# Designing a minibinder against a Leptospira glyoxalase-like domain protein

The target was a glyoxalase-like domain protein from Leptospira, possibly a single domain of the full protein. The binding site combined helical segments with neighbouring strands and loops.

Target sequence: MMNTTKNMDLVLPQFFSVNLDGGENTAVSLRFYQSFLGGTVLKESFGHSELKLESGECLVFSKMTEHCPVRPGTITLSCDTSIRQHPEFLSLKLVQSVPEKTYSLYEDPWGNWVWIYFLDSKNSAKRSG

Starting binder, 79 residues: MEEEIKELIELVDEFMKASEEEKAKLEMKIIRIAYEKYQNTEDEKFQAVLRFLAWAVRGNKKMSKEELAKEVEKIIDSF

The two are predicted to dock like this:
Amino acid sequence: MMNTTKNMDLVLPQFFSVNLDGGENTAVSLRFYQSFLGGTVLKESFGHSELKLESGECLVFSKMTEHCPVRPGTITLSCDTSIRQHPEFLSLKLVQSVPEKTYSLYEDPWGNWVWIYFLDSKNSAKRSG
Amino acid sequence: MEEEIKELIELVDEFMKASEEEKAKLEMKIIRIAYEKYQNTEDEKFQAVLRFLAWAVRGNKKMSKEELAKEVEKIIDSF
């Protein structure tokens, strides 16, 4: 069997990471998201930090500069309603709610948008049991 | 609640006017206080106000005392 993409010039890009606005000290935004999402710190510095999530994706936190511009990003999380008690949830400003409040949009301190889909914690407990 | 919010707005205003060295100390203080109050209330609007104030401090948002108070009133009135 011959695969034309194997023999052709076209090579598809590989997903590597998503960049977020990390603010002035990206170590701070890195630690915020590590606390919230878990994962392994790949790099930590003032201007560039990297977090590898348990699922394998990488989040990159960048300081916006004139020669290396970055803009705020948007991410979507799905989590248990108990996340509202997490210390870092304190710093998420509510931007808007959807009716029934099953999911909401927040803004983190650095201007990134975070959609959160709240899971029913009652069903979560039954599922583990 | 109203007096606790006034107190926090004063602290956040002090943060906004502070030198960079003093900002770090005030941030730690404000976030600790805000988190303690957040854990000890189930009032959704007080929680939203605390999140806004923590957001403003951690993000080093340039806001006057009047802008802070106005946004807080807007949050409270939305409930």
């Amino acid at each position: 069997m011959m695969n034309t993409t194997k023999n052709m010039d076209l090579v598809l890009p590989q997903f590597f990471s998503v960049n977020l606005d990390g603010g002035e000290n990206t170590a701070v935004s890195l630690r915020f998201y590590q606390s919230f999402l878990g994962g392994t710190v790949l790099k930590e510095s003032f201007g560039h930090s990297e977090l590898k999530l348990e699922s394998g994706e990488c989040l990159v936190f960048s300081k916006m500069t004139e020669h290396c511009p970055v803009r705020p990003g948007t991410i979507t999380l799905s989590c248990d309603t108990s996340i509202r008690q997490h210390p870092e949830f304190l710093s998420l400003k509510l931007v808007q709610s959807v009716p029934e409040k099953t999911y909401s949009l927040y803004e983190d301190p650095w201007g990134n948008w975070v959609w959160i889909y709240f899971l029913d914690s009652k069903n979560s407990a039954k599922r583990s049991g | 609640m109203e007096e606790e919010i006034k107190e926090l707005i004063e602290l956040v205003d002090e943060f906004m006017k502070a030198s960079e060295e003093e900002k770090a100390k005030l941030e730690m203080k404000i976030i600790r206080i805000a988190y303690e109050k957040y854990q000890n209330t189930e009032d959704e609007k007080f929680q939203a106000v605390l999140r806004f104030l923590a957001w403003a401090v951690r993000g080093n948002k340039k806001m006057s005392k009047e802008e802070l108070a106005k946004e807080v009133e807007k949050i409270i009135d939305s409930f």

All structures and binding effects described here were predicted by computation, not measured in a laboratory. Each trial edited the best design so far, called the reference, and was compared with it. The binder faced the site with helices 2 and 3 and the following loop, mainly opposite target residues Arg84 to Leu94 and Tyr106 to Pro109.

## The binder helices and the adjoining loop

Trial 1 made Trp55Lys and Lys61Ser, and recognition of the target was predicted to deteriorate sharply. Binder Trp55 had lain against target Lys93, Glu107 and Asp108 and hydrogen-bonded to the Asp108 backbone, while binder Lys61 had bonded to the backbone of target Pro109. The variant could not be placed reliably on the target, and the effects of the two edits could not be separated.

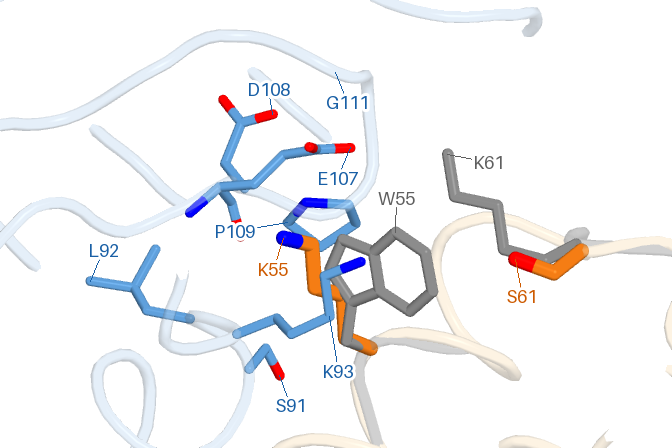
Trp55Lys and Lys61Ser overlaid on the reference pose near target Lys93, Asp108 and Pro109, with old side chains gray, new ones orange and target residues blue. Here and below, any dashes link polar atoms that lie close in one sampled model; the text counts only contacts that most of the models share.

Once Ile31His and Leu50Ile were in the sequence in trial 2, predicted affinity was higher. Binder Ile31 had only grazed target Leu90, whereas His31 rested against it and used its polar ring to hydrogen-bond to the backbone of target Pro87. Position 50 stayed at the fringe of Leu90. Elsewhere, binder Arg51 gained contact with target Tyr106, and binder Phe52 with target Lys93. Neither edit could be credited alone, and both were carried forward.

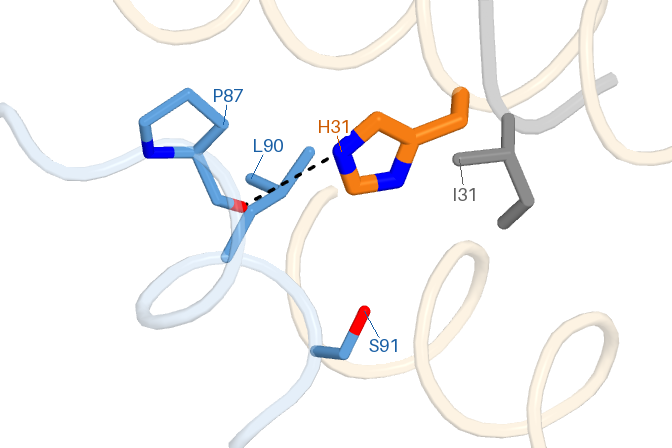
Ile31His beside target Pro87, Leu90 and Ser91.

Trial 3 introduced Tyr38Arg and Gly59Trp, and the design became a far weaker binder in the model. Binder Tyr38 had covered target Leu90, and binder Gly59 had just reached target Pro109. No dependable complex emerged. A charge beside the hydrophobic leucine or a bulky ring in place of glycine could each have been responsible.

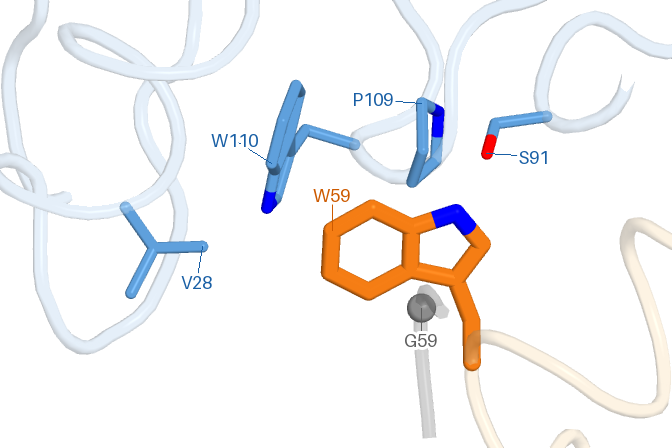
Gly59Trp with target Val28, Ser91, Pro109 and Trp110.

With Arg51Gln in trial 4, recognition was predicted to improve. On helix 3, Arg51 had hydrogen-bonded to the backbones of target Phe89 and Leu92 and leaned on Phe89, Leu90 and Tyr106. Glutamine kept the Leu92 bond and the Leu90 packing. A shorter, neutral side chain may have been cheaper to bury, although the reduced contacts did not themselves explain the gain. Gln51 entered the reference.

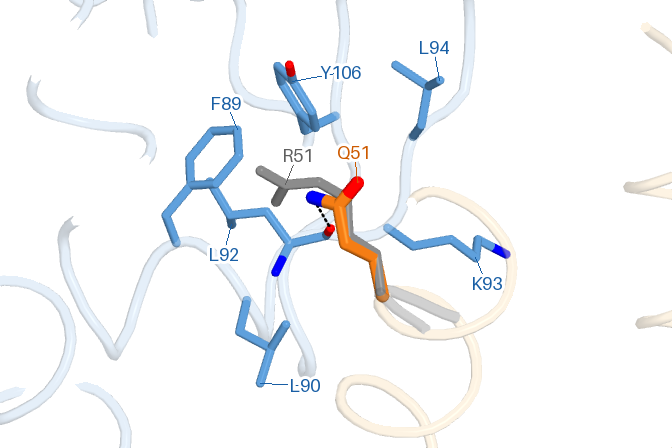
Arg51Gln among target Phe89, Leu90, Leu92 and Tyr106.

Once Phe52Tyr and Lys61Arg were present in trial 5, computed affinity was much lower. Binder Phe52 had rested on target Lys93, but tyrosine found no lasting contact. Binder position 61 exchanged its bond to the target Pro109 backbone for a salt bridge with target Asp21. That new ion pair apparently could not offset the losses.

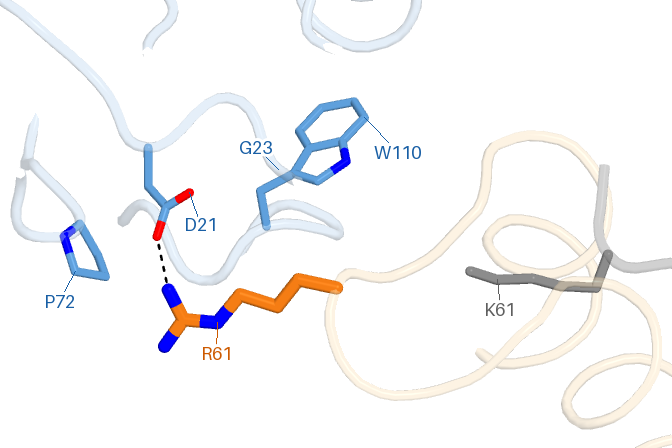
Lys61Arg near target Asp21 and Trp110, with the old binder overlaid on the new pose.

## Around target Leu90 and Ser91

When trial 6 introduced Gln51His, the modelled binder became neither clearly tighter nor weaker. Histidine preserved glutamine's bond to the target Leu92 backbone, also bonded to the Leu90 backbone, and spread its packing to Phe89 and Leu92. Binder His31 meanwhile lost its packing on Leu90. A richer set of contacts thus brought no evident advantage, and Gln51 stayed.

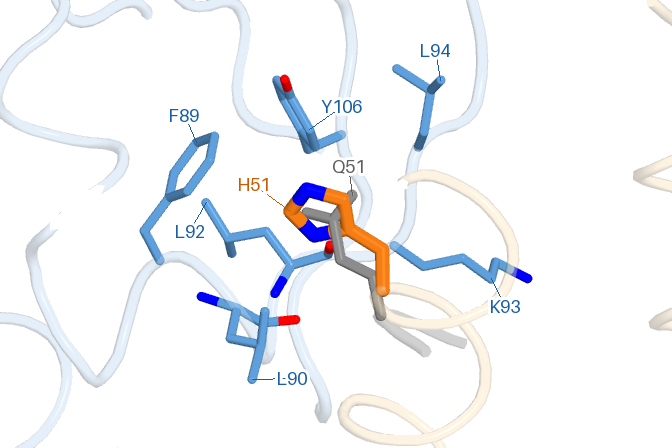
Gln51His beside target Phe89, Leu90 and Leu92.

Trial 7 made Ala54Arg and Arg58Leu, and recognition was expected to deteriorate. Like alanine, binder Arg54 touched target Leu90, but it also bonded to the target Pro87 backbone, which binder His31 released. Binder Leu58 met the hydrophobic target residues Phe32, Pro109 and Trp110, at the price of arginine's salt bridge with target Glu88. The lost charge pair or the competition for Pro87 may have outweighed the new packing.

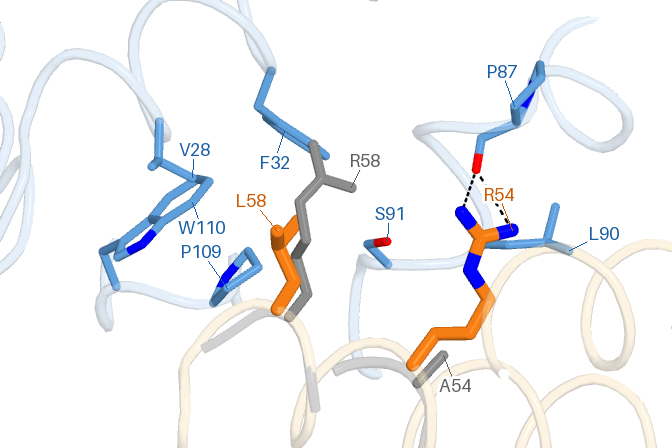
Ala54Arg and Arg58Leu with target Phe32, Pro87, Leu90, Pro109 and Trp110.

Once His31Leu was in the sequence in trial 8, predicted affinity rose. Leucine gave up histidine's bond to the target Pro87 backbone and only brushed target Leu90 and Ser91. However, binder Tyr35 regained packing on Leu90, and binder Arg58 regained a hydrogen bond to Ser91. The benefit may therefore have been indirect, through better seating of nearby side chains. Leu31 was carried forward.

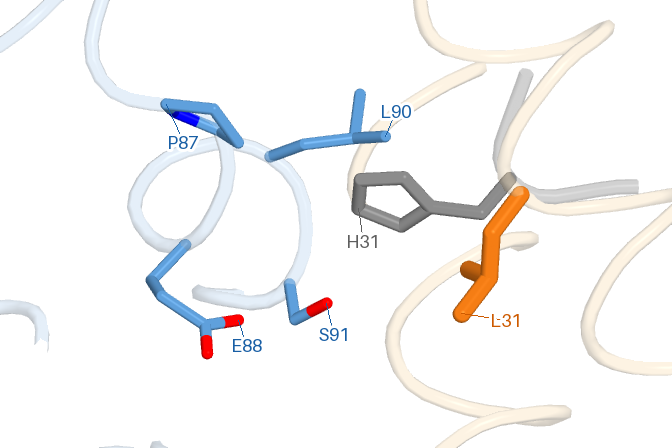
His31Leu near target Pro87, Glu88, Leu90 and Ser91.

Trial 9 introduced Tyr38His and Gln39Ser on helix 2, leaving the binder about as tight in the model. Binder Tyr38 had bonded to the target Arg84 backbone and lain against Phe89 and Leu90, and histidine kept only the Leu90 contact. Ser39 lost glutamine's marginal contact with target Gln85. The lost interactions seemed to contribute little, and the reference stood.

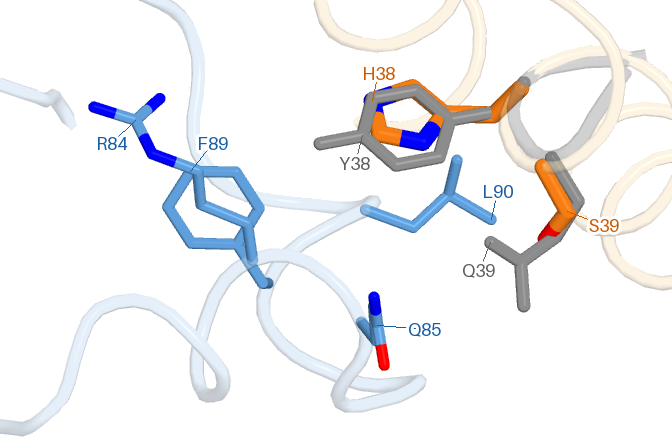
Tyr38His and Gln39Ser opposite target Arg84, Gln85, Phe89 and Leu90.

## The surface from target Lys93 to Pro109

With Trp55Lys alone in trial 10, recognition was predicted to deteriorate severely. In the reference, the tryptophan spanned target Lys93, Glu107, Asp108 and Pro109 and bonded to the Glu107 and Asp108 backbones. The lysine variant had no trustworthy bound arrangement. A flexible, charged chain probably could not replace the broad ring, and this edit may have sufficed to explain trial 1.

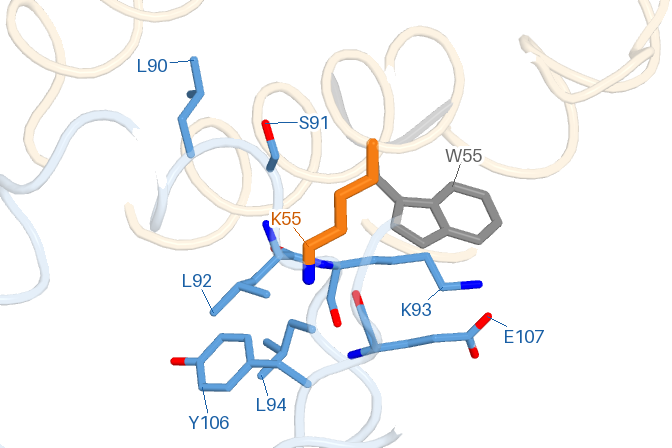
Trp55Lys overlaid on the reference pose near target Leu92, Lys93 and Glu107.

Once Trp55Gln was in place in trial 11, computed affinity was far lower. Glutamine retained the bond to the target Asp108 backbone, bonded to Glu107 and touched much of the same surface. Salt bridges even formed from binder Lys61 to target Glu107 and from binder Glu71 to target Lys93. These contacts did not account for the decline, suggesting that tryptophan's size and rigidity mattered beyond its hydrogen bonding.

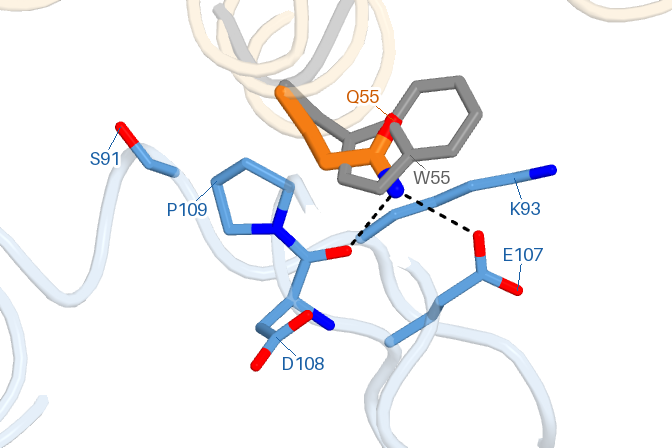
Trp55Gln among target Lys93, Glu107, Asp108 and Pro109.

When trial 12 introduced Gly59Phe and Lys61Leu, the design became a much weaker predicted binder. Both original residues had met target Pro109, glycine lightly and lysine through a bond to its backbone. The variant's placement was uncertain. As in trial 3, a large ring at position 59 may have crowded the target loop, but leucine's inability to form side-chain hydrogen bonds was another possible cause.

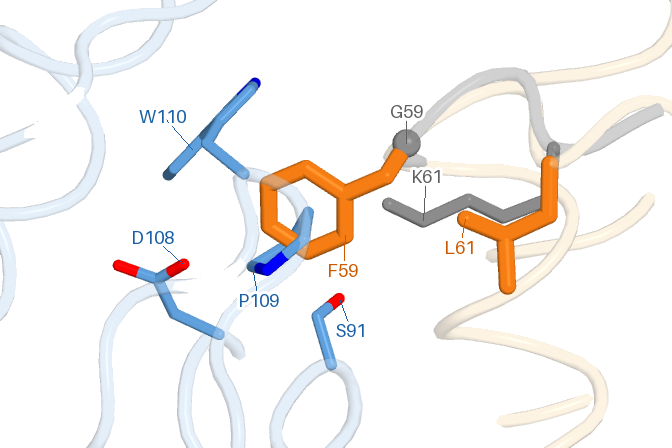
Gly59Phe and Lys61Leu overlaid on the reference pose near target Asp108, Pro109 and Trp110.

Trial 13 made Trp55Val, and modelled recognition deteriorated greatly. Valine touched target Ser91, Leu92 and Lys93 but lost tryptophan's hold on Glu107 to Pro109. A small hydrophobic side chain thus appeared to be no adequate substitute either, which again pointed to the reach of the indole ring.

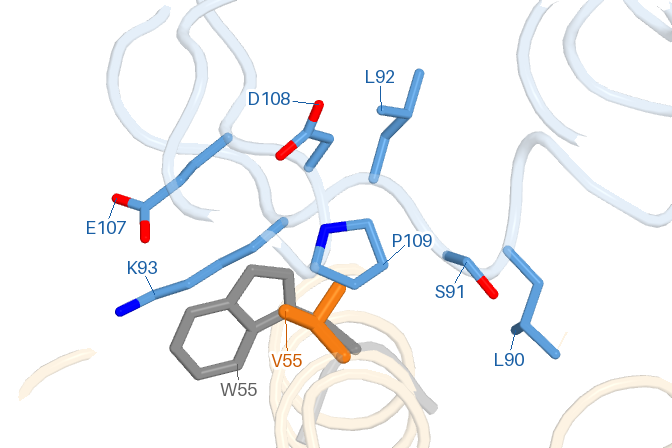
Trp55Val with target Ser91, Leu92, Lys93 and Glu107 to Pro109.

## The target segment from Arg84 to Leu92

Once Ile50Phe was in the sequence in trial 14, predicted affinity was essentially unchanged. Both side chains merely skimmed target Leu90, so the extra bulk apparently found no useful surface to cover. Ile50 was retained.

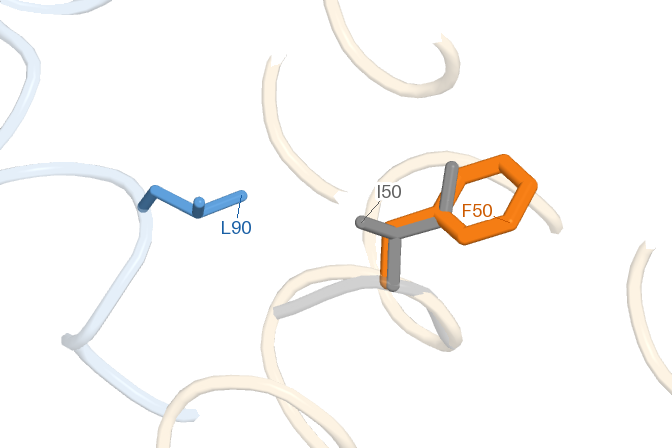
Ile50Phe beside target Leu90.

Trial 15 introduced Tyr35Asp and Tyr38Phe, and the binder was computed to be about as tight as before. Binder Asp35 lost tyrosine's bond to the target Gln85 backbone and nearly all its packing on Pro87 and Leu90. Binder Phe38, lacking a hydroxyl, lost the bond to target Arg84 but still covered Phe89 and Leu90. A salt bridge gained between binder Glu44 and target Lys101 may have compensated. Neither edit was kept.

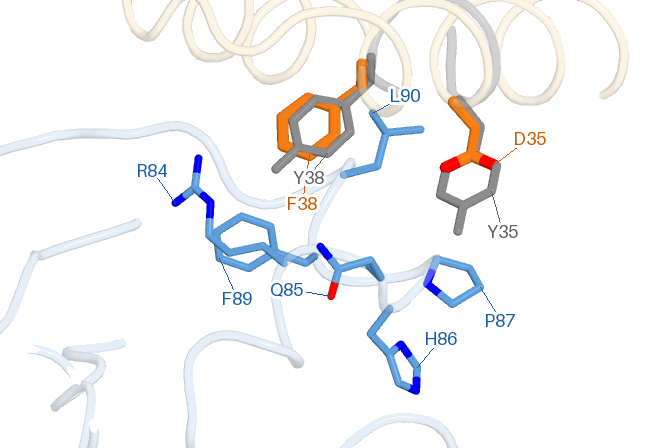
Tyr35Asp and Tyr38Phe facing target Arg84, Gln85, Pro87, Phe89 and Leu90.

With Gln51Val in trial 16, recognition was predicted to deteriorate steeply. Glutamine had bonded to the backbones of target Phe89 and Leu92 while resting on Leu90, and the valine variant gave no reliable complex. Arginine, glutamine and histidine had all hydrogen-bonded to this backbone, which suggested that valine was too short and nonpolar for the position.

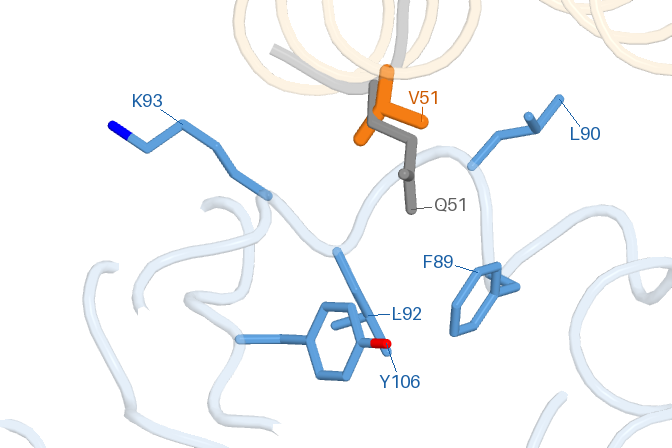
Gln51Val near target Phe89, Leu90 and Leu92.

## The interface as a whole

The best design came from trial 8 and carried Ile31Leu, Leu50Ile and Arg51Gln relative to the start. It was predicted to bind far better than the starting design, with a confidently modelled interface.

Final sequence: MEEEIKELIELVDEFMKASEEEKAKLEMKILRIAYEKYQNTEDEKFQAVIQFLAWAVRGNKKMSKEELAKEVEKIIDSF

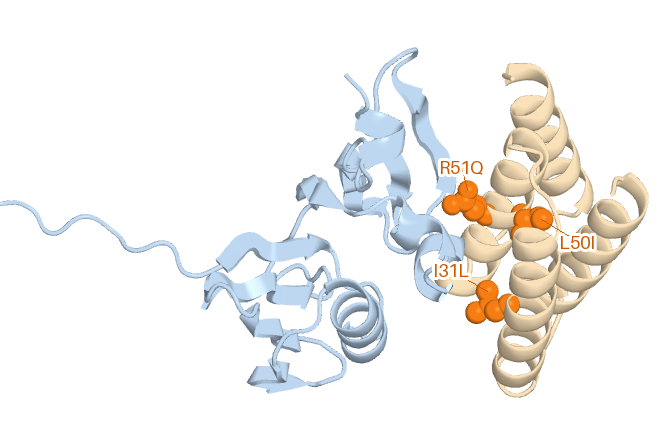
The final complex, with the target pale blue, the binder pale orange and side chains that differ from the start as orange spheres.

The predictions favored a binder anchored by helix 3, with tryptophan at position 55 across target Lys93 and Glu107 to Pro109, and glutamine or histidine at position 51 bonding to the backbone around target Leu92. They preferred leucine to histidine at binder position 31. Binder Ala54 and a ring at position 38 covered target Leu90, while positions 35, 39 and 50 tolerated the changes tried.

The predictions also favored keeping binder Phe52 against target Lys93, binder Arg58 paired with target Glu88, and binder Gly59 and Lys61 beside target Pro109, although these residues, like Ala54, were tested only in paired edits. They argued most clearly against replacing Trp55 or placing a short nonpolar side chain at position 51, and more tentatively against a bulky ring at position 59.